The binder covers a patch of β-strands on the target, together with a tyrosine-rich loop that joins two of them, where aromatic and aliphatic side chains lie among charged ones. The target is the NPCBM-associated NEW3 domain of an archaeal alpha-galactosidase, and the binder is a nanobody.

Target sequence: MGIFDLFGKKEAPIEGKIYGIRIAVHPMRLTAYKSNAVTLTIDLSNNFTSSQLTSVIITLPKTLGFDQSALSNSKEIRLGDLAPGEVKNIKLDVWSIQRTKPGDYKLEVYVISHYRNYAYVLNEIKKEFRLRVV

Starting nanobody sequence: QVQLVESGGGLVQAGGSLRLSCAASGRTSSILRMGWFRQAPGKERDIVAAINMRVDTAYYADSVKGRFTISRDNAKNTVYLQMNSLKPEDTAVYYCNADYASGEYSPIEDSWGQGTQVTVSS

Here is the predicted structure of the unmutated complex.
Amino acid sequence: MGIFDLFGKKEAPIEGKIYGIRIAVHPMRLTAYKSNAVTLTIDLSNNFTSSQLTSVIITLPKTLGFDQSALSNSKEIRLGDLAPGEVKNIKLDVWSIQRTKPGDYKLEVYVISHYRNYAYVLNEIKKEFRLRVV
Amino acid sequence: QVQLVESGGGLVQAGGSLRLSCAASGRTSSILRMGWFRQAPGKERDIVAAINMRVDTAYYADSVKGRFTISRDNAKNTVYLQMNSLKPEDTAVYYCNADYASGEYSPIEDSWGQGTQVTVSS
């Protein structure tokens, strides 16, 4: 049984999780009021019985960024088809800047399955991750 | 629920330009993707262009790449399709479509606009 209709858009609700998702950072904290980075690691597995055309979107709150300017705070990664049981490892730098105040910052990671091509969305899993800035 | 209202269709000579608009209302924060599909008489409805609403990355069908541009107005939940260098083959009813999530593990749902006619004469 596939997770998508050959000519349609949506299938009936899917029980259980299509993807295994683990999110970690190293080091565990950013430093406030200065240019500093941690490495965000996302381990993603296809837990379904069929290949999954997959993309990942990561969004960061204001004053964090994917580079030292912090102007880029959302990112899409197109992974291609993931075979059943296939694992992908994603590593990104997440930066603080001079204006970054201490606090807990909510990062959002969306793992999206597609049919036909990336313009067609089948399912989405959203994970939140809190990053401490001290 | 998401409601979509299209505008901007019409008659234009080959080589001309049109700009389509699609305004979304309702649960717009749950929208993942908006896009344009088209259907010519006797053909199936097929993708033209789509934009990811979280990161503004775009997808284009090969037949329109380089001629059409999809964009959005962040403040208004409105998506535009700028269509340049129009050809008679682009004649179709153009539909706006939005995919939205109703929950973490729920399947994606969608909404469609009513369609707007684009006619390109030679």

All structures and effects on binding are computed rather than measured, with a model scoring each interface. Residues are numbered sequentially along each chain, not by an antibody scheme. Each mutant is made from and compared with the template, meaning the best design so far.

## Mutant 1: Arg33Leu

What happens when Arg33, in the binder's CDR1, becomes leucine?

Predicted affinity is lower. In the template, Arg33 hydrogen-bonds to the backbone of target Ala119 and lies against target Ala119 and Val121. The mutant cannot be placed with confidence, so its contacts are unknown. Leucine has no side-chain hydrogen-bond donor, however, which probably accounts for the decline. Arg33 stays.

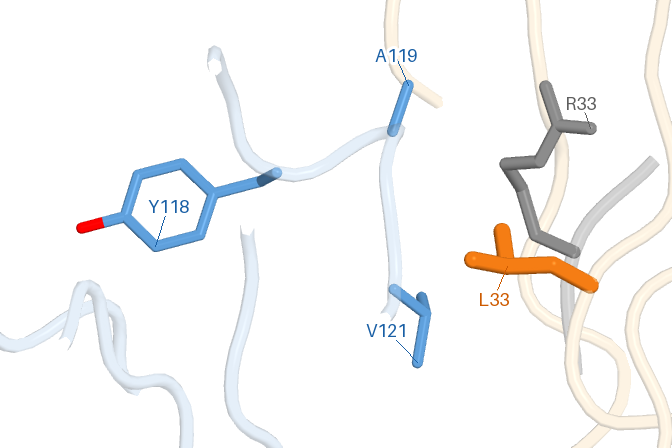
Arg33Leu, with the old side chain in gray, the new one in orange, and target Tyr118, Ala119 and Val121 in blue. The close-ups each come from a single predicted structure, whose polar contacts are dashed; the text goes by what most predictions agree on, which may be fewer bonds.

## Mutant 2: Ser106Pro

How does the binder fare with proline in place of CDR3 Ser106?

It is far inferior by the score, and serine is kept. Ser106 has no steady contact with the target and the mutant has no reliable pose, so contacts do not explain the result. Proline restricts the backbone and removes its amide hydrogen, which may distort the loop.

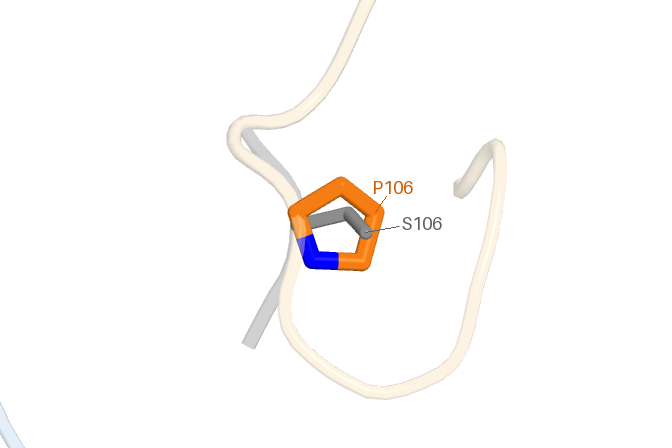
Ser106Pro, with no target residue near enough to be drawn.

## Mutant 3: Pro107Leu

What does leucine do at the next CDR3 position, Pro107?

The substitution is predicted to be very harmful and is dropped. Pro107 only grazes target Ala12 and Asn123, yet without it the model finds no convincing binding mode. Its ring may matter mainly for shaping the loop, positioning binder Tyr105 and Ile108 against the target.

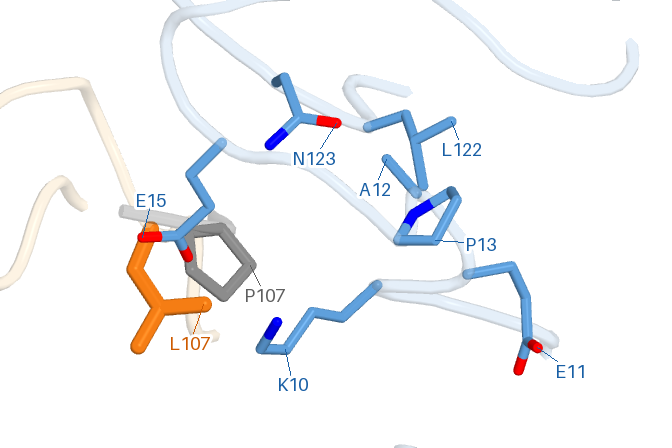
Pro107Leu near target residues including Ala12, Pro13, Leu122 and Asn123.

## Mutant 4: Tyr59Val

In the binder's CDR2, what follows from changing Tyr59 to valine?

Predicted affinity is much lower, so the template stands. Tyr59 hydrogen-bonds to target Asn117 and rests on both that residue and target Ala119. Where valine would sit is uncertain, but it cannot form the hydrogen bond and is probably too short to cover the same surface.

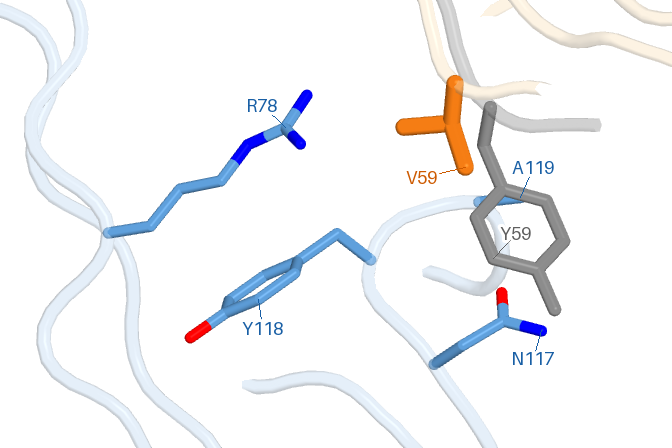
Tyr59Val with target Arg78, Asn117, Tyr118 and Ala119.

## Mutant 5: Pro107Glu

What if binder Pro107 becomes glutamate?

This mutant is far inferior by the score, and proline remains. No dependable contacts replace the proline's light touch on target Ala12 and Asn123. Since a hydrophobic and a charged replacement both do badly, the likeliest cause is what they share, the loss of proline's backbone constraint.

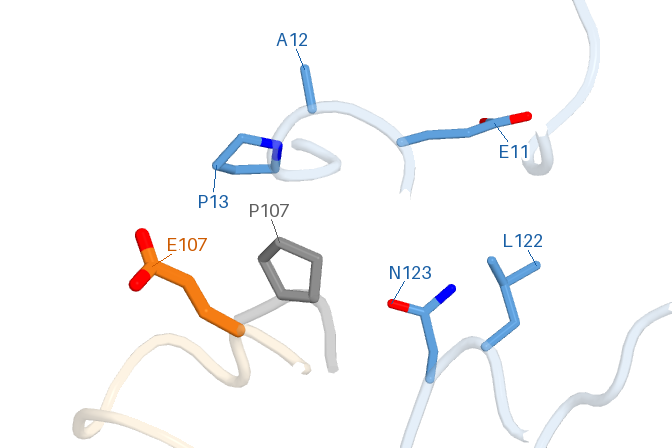
Pro107Glu laid onto the template's pose, near target residues including Glu11, Ala12 and Asn123.

## Mutant 6: Asp110Glu

What is the effect of lengthening CDR3 Asp110 to glutamate?

The change is predicted to be harmful and is not kept. Asp110 forms salt bridges with target Lys9 and Lys10 and sits against the former. Glutamate preserves the charge, but its extra methylene may carry the carboxylate out of position. The mutant's pose is too uncertain to confirm this.

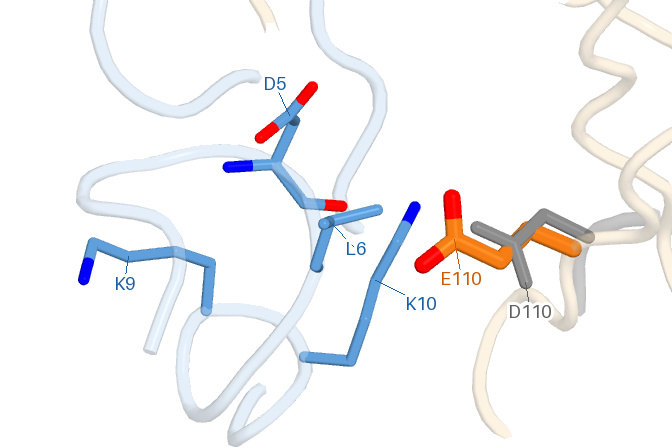
Asp110Glu with target Asp5, Leu6, Lys9 and Lys10.

## Mutant 7: Tyr59Ser

How does serine compare with tyrosine at binder position 59?

It gives much lower predicted affinity, and Tyr59 stays. The model no longer settles on a binding mode. Serine has a hydroxyl, but holds it close to the backbone. Taken with the valine result, this suggests that the contacts with target Asn117 and Ala119 need tyrosine's reach and broad ring.

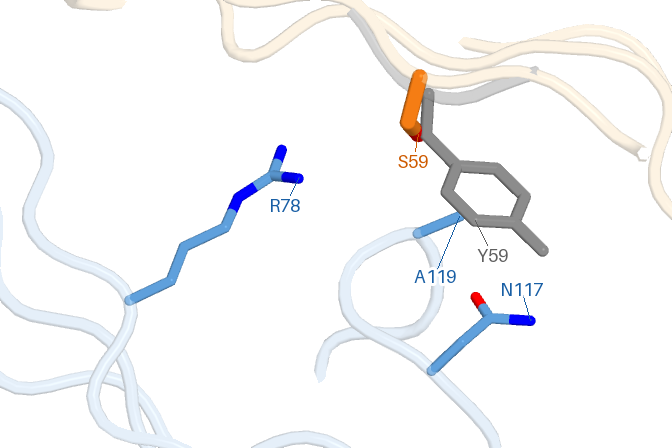
Tyr59Ser laid onto the template's pose, with target Arg78, Asn117 and Ala119.

## Mutant 8: Asp99Gln

What comes of replacing CDR3 Asp99 with glutamine?

Predicted affinity is much higher. Asp99 simply lies against target Val121, whereas Gln99 keeps that contact and adds a hydrogen bond to the Val121 backbone. Glutamine is longer, neutral and able to donate hydrogen bonds as well as accept them, which probably suits a main-chain partner beside a hydrophobic side chain.

Elsewhere, the backbone of binder Ala58 gains a hydrogen bond to target Arg78. Binder Arg33 loses its packing against target Val121, as does binder Ile108 against target Val121 and Leu122. This mutant becomes the template.

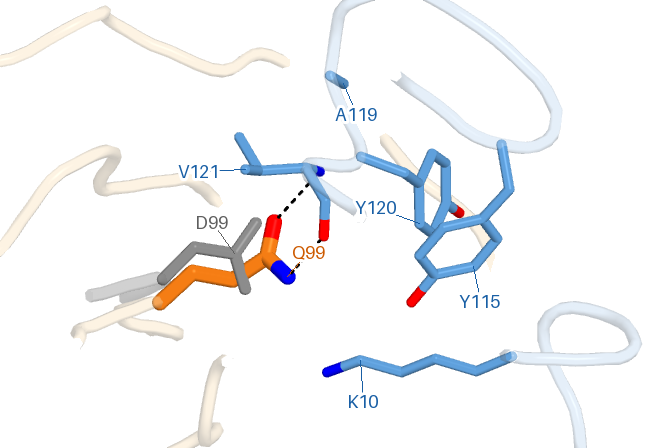
Asp99Gln with target Lys10, Tyr115, Ala119, Tyr120 and Val121.

## Mutant 9: Ala101Arg

How does the design respond to arginine in place of CDR3 Ala101?

It is superior by the score. Alanine makes no lasting contact, while Arg101 hydrogen-bonds to target Asn123 and to the backbone of target Glu124. Binder Ile108 also gains packing against target Val121 and Asn123. A long side chain tipped with donors appears to reach a stretch of strand that alanine cannot. Arg101 joins Gln99 in the template.

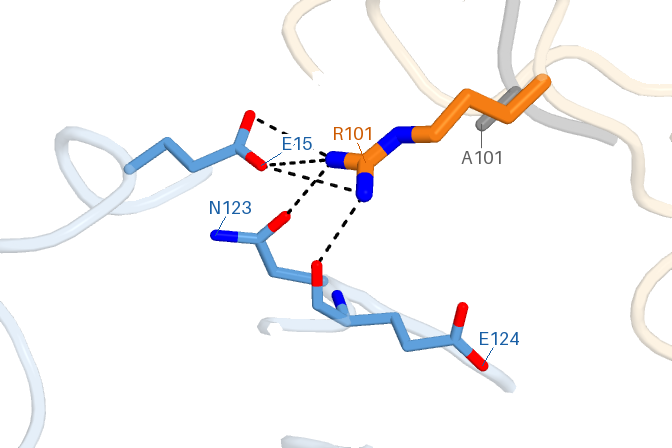
Ala101Arg with target Glu15, Asn123 and Glu124.

## Mutant 10: Glu104Asp

What does shortening CDR3 Glu104 to aspartate do?

The substitution is predicted to be harmless, with no clear gain either. Glu104 only brushes target Glu15, and Asp104 has no consistent contact, so little seems to be at stake between these two acids. The template keeps glutamate.

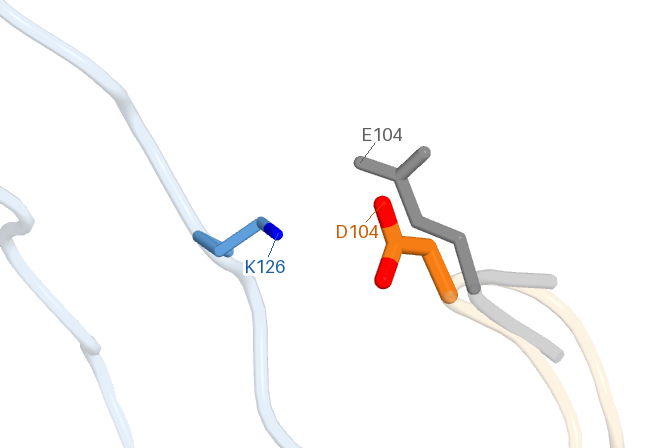
Glu104Asp with target Lys126.

## Mutant 11: Arg54Lys

What happens when lysine takes the place of CDR2 Arg54?

Predicted affinity is much lower, and arginine is retained. Arg54 lies against target Ile57 and Tyr110, hydrogen-bonds to that tyrosine and forms a salt bridge with target Glu124. The lysine mutant has no trustworthy pose. Positive charge alone seems insufficient, perhaps because it takes arginine's flat, branched guanidinium to engage both polar partners at once.

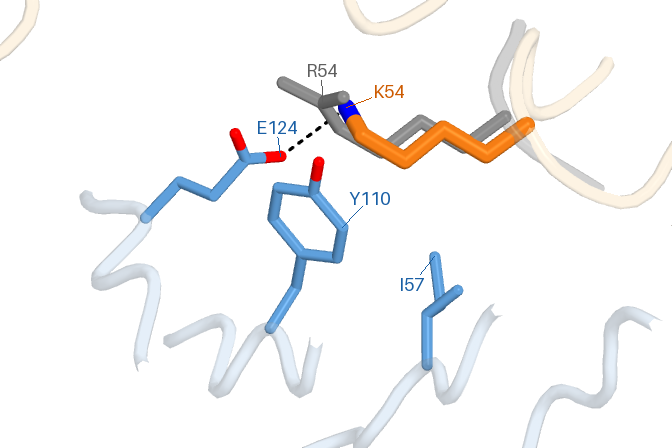
Arg54Lys with target Ile57, Tyr110 and Glu124.

## Mutant 12: Ala50Tyr

How does the binder fare when CDR2 Ala50 becomes tyrosine?

The mutant is far inferior by the score and is set aside. Binder Ala50 meets target Ala119, a close contact between two small residues. The model cannot confidently place the mutant, and a plausible reason is that an aromatic ring has no room here.

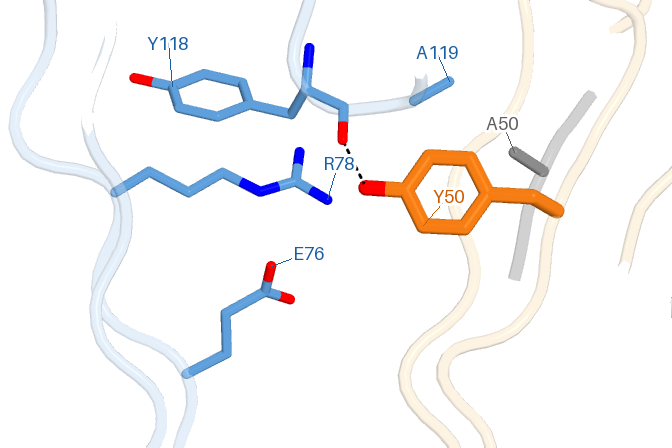
Ala50Tyr with target Glu76, Arg78, Tyr118 and Ala119.

## Mutant 13: Arg101Pro

What if the binder's Arg101, in CDR3, becomes proline?

This is predicted to be very harmful, so Arg101 stays. Proline cannot reproduce arginine's hydrogen bonds to target Asn123 and the Glu124 backbone, and no clear binding mode emerges. Because the earlier designs dock with only alanine here, proline probably also disturbs the shape of the loop.

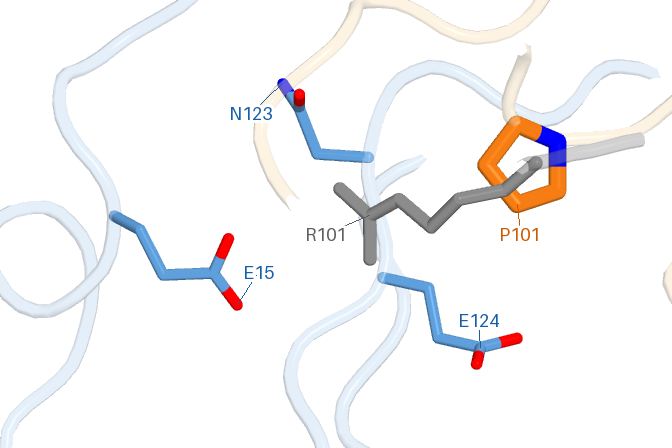
Arg101Pro with target Glu15, Asn123 and Glu124.

## Mutant 14: Arg54Trp

How does tryptophan compare with arginine at binder position 54?

With tryptophan, predicted affinity is far lower, and the template is unchanged. The new contacts cannot be established. An indole might pack against target Ile57 and Tyr110, but it cannot form the salt bridge to target Glu124. Together with the lysine result, this suggests that the site depends on both arginine's charge and its shape.

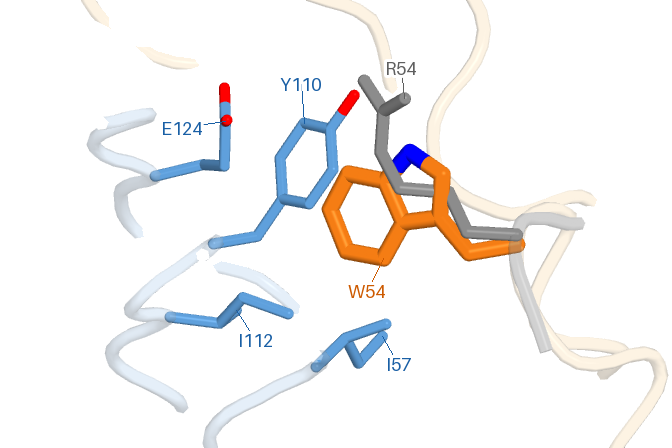
Arg54Trp with target Ile57, Tyr110, Ile112 and Glu124.

## Mutant 15: Ala50Met, Gln99Tyr and Arg101Asn

What results from combining Ala50Met in CDR2 with Gln99Tyr and Arg101Asn in CDR3?

The combination is far inferior by the score, and none of it is carried forward. With no reliable pose, only the old contacts offer clues. Methionine may crowd target Ala119, tyrosine may forfeit the hydrogen bond to the target Val121 backbone, and asparagine may fall short of target Asn123 and Glu124. The loss cannot be assigned to any one substitution.

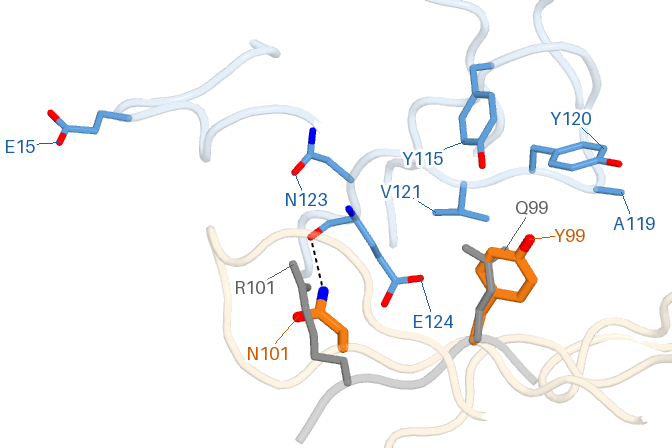
Gln99Tyr and Arg101Asn near target residues including Glu15, Val121, Asn123 and Glu124.

## Mutant 16: Leu32Val, Asn52Phe and Asp56Gly

What results from combining Leu32Val in CDR1 with Asn52Phe and Asp56Gly in CDR2?

Together they are predicted to be helpful, and all three enter the template. Asn52 only skims target Ile57 and Ile112, whereas Phe52 nestles against target Ile57, His114, Tyr118 and Val121, an aliphatic and aromatic patch that should suit a phenyl ring. Val32 sits against target Val121 and Glu124, which Leu32 hardly contacts. Neither Asp56 nor Gly56 engages the target steadily. Phe52 shows the largest change in contacts, but no mutant isolates it, so the credit belongs to the set.

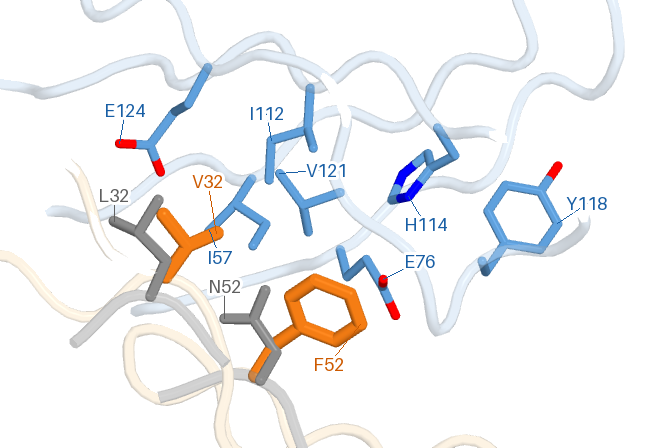
Asn52Phe and Leu32Val near target residues including Ile57, His114, Tyr118, Val121 and Glu124.

## The resulting design

Mutant 16 is the best design overall, with a confidently modelled interface and much higher predicted affinity than the starting nanobody. It carries Leu32Val, Asn52Phe, Asp56Gly, Asp99Gln and Ala101Arg.

Final sequence: QVQLVESGGGLVQAGGSLRLSCAASGRTSSIVRMGWFRQAPGKERDIVAAIFMRVGTAYYADSVKGRFTISRDNAKNTVYLQMNSLKPEDTAVYYCNAQYRSGEYSPIEDSWGQGTQVTVSS

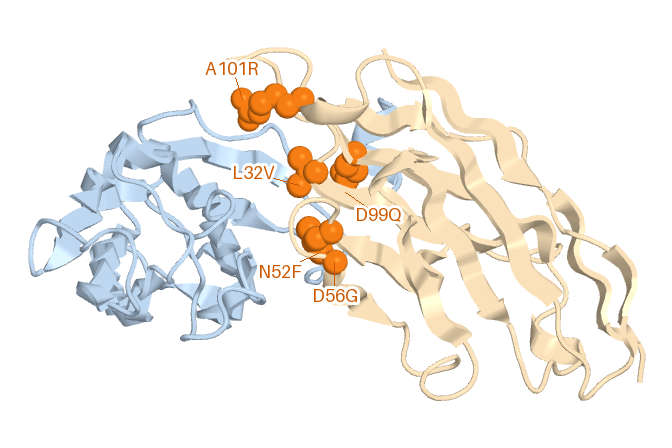
The whole final complex, with the target in pale blue, the binder in pale orange and the side chains that differ from the start as orange spheres.

## What this target wants

The predictions favor a binder that follows the target from Asn117 to Glu124 and hydrogen-bonds to its backbone through long polar side chains. Binder Arg33 reaches target Ala119, Gln99 reaches target Val121, and Arg101 reaches target Glu124. In the final model, Arg101 also bonds to target Asn123 and forms a salt bridge with target Glu15.

In CDR2, the predictions favor tyrosine at 59 against target Asn117, arginine at 54 between target Tyr110 and Glu124, and a small residue at 50 facing target Ala119. Hydrophobic packing by binder Phe52 and Val32 is favored as part of a set with Gly56. Framework Phe37 and Ile47 cover target Tyr120, though no mutant tests them.

The computed results argue against bulk at binder position 50, short side chains at 59, and leucine at 33. They also warn against assuming that a swap of like charge is safe where a salt bridge exists, as at 54 and 110. In CDR3 they favor keeping Pro107 and avoiding proline at 101 and 106, probably because the loop's shape matters even where it scarcely meets the target.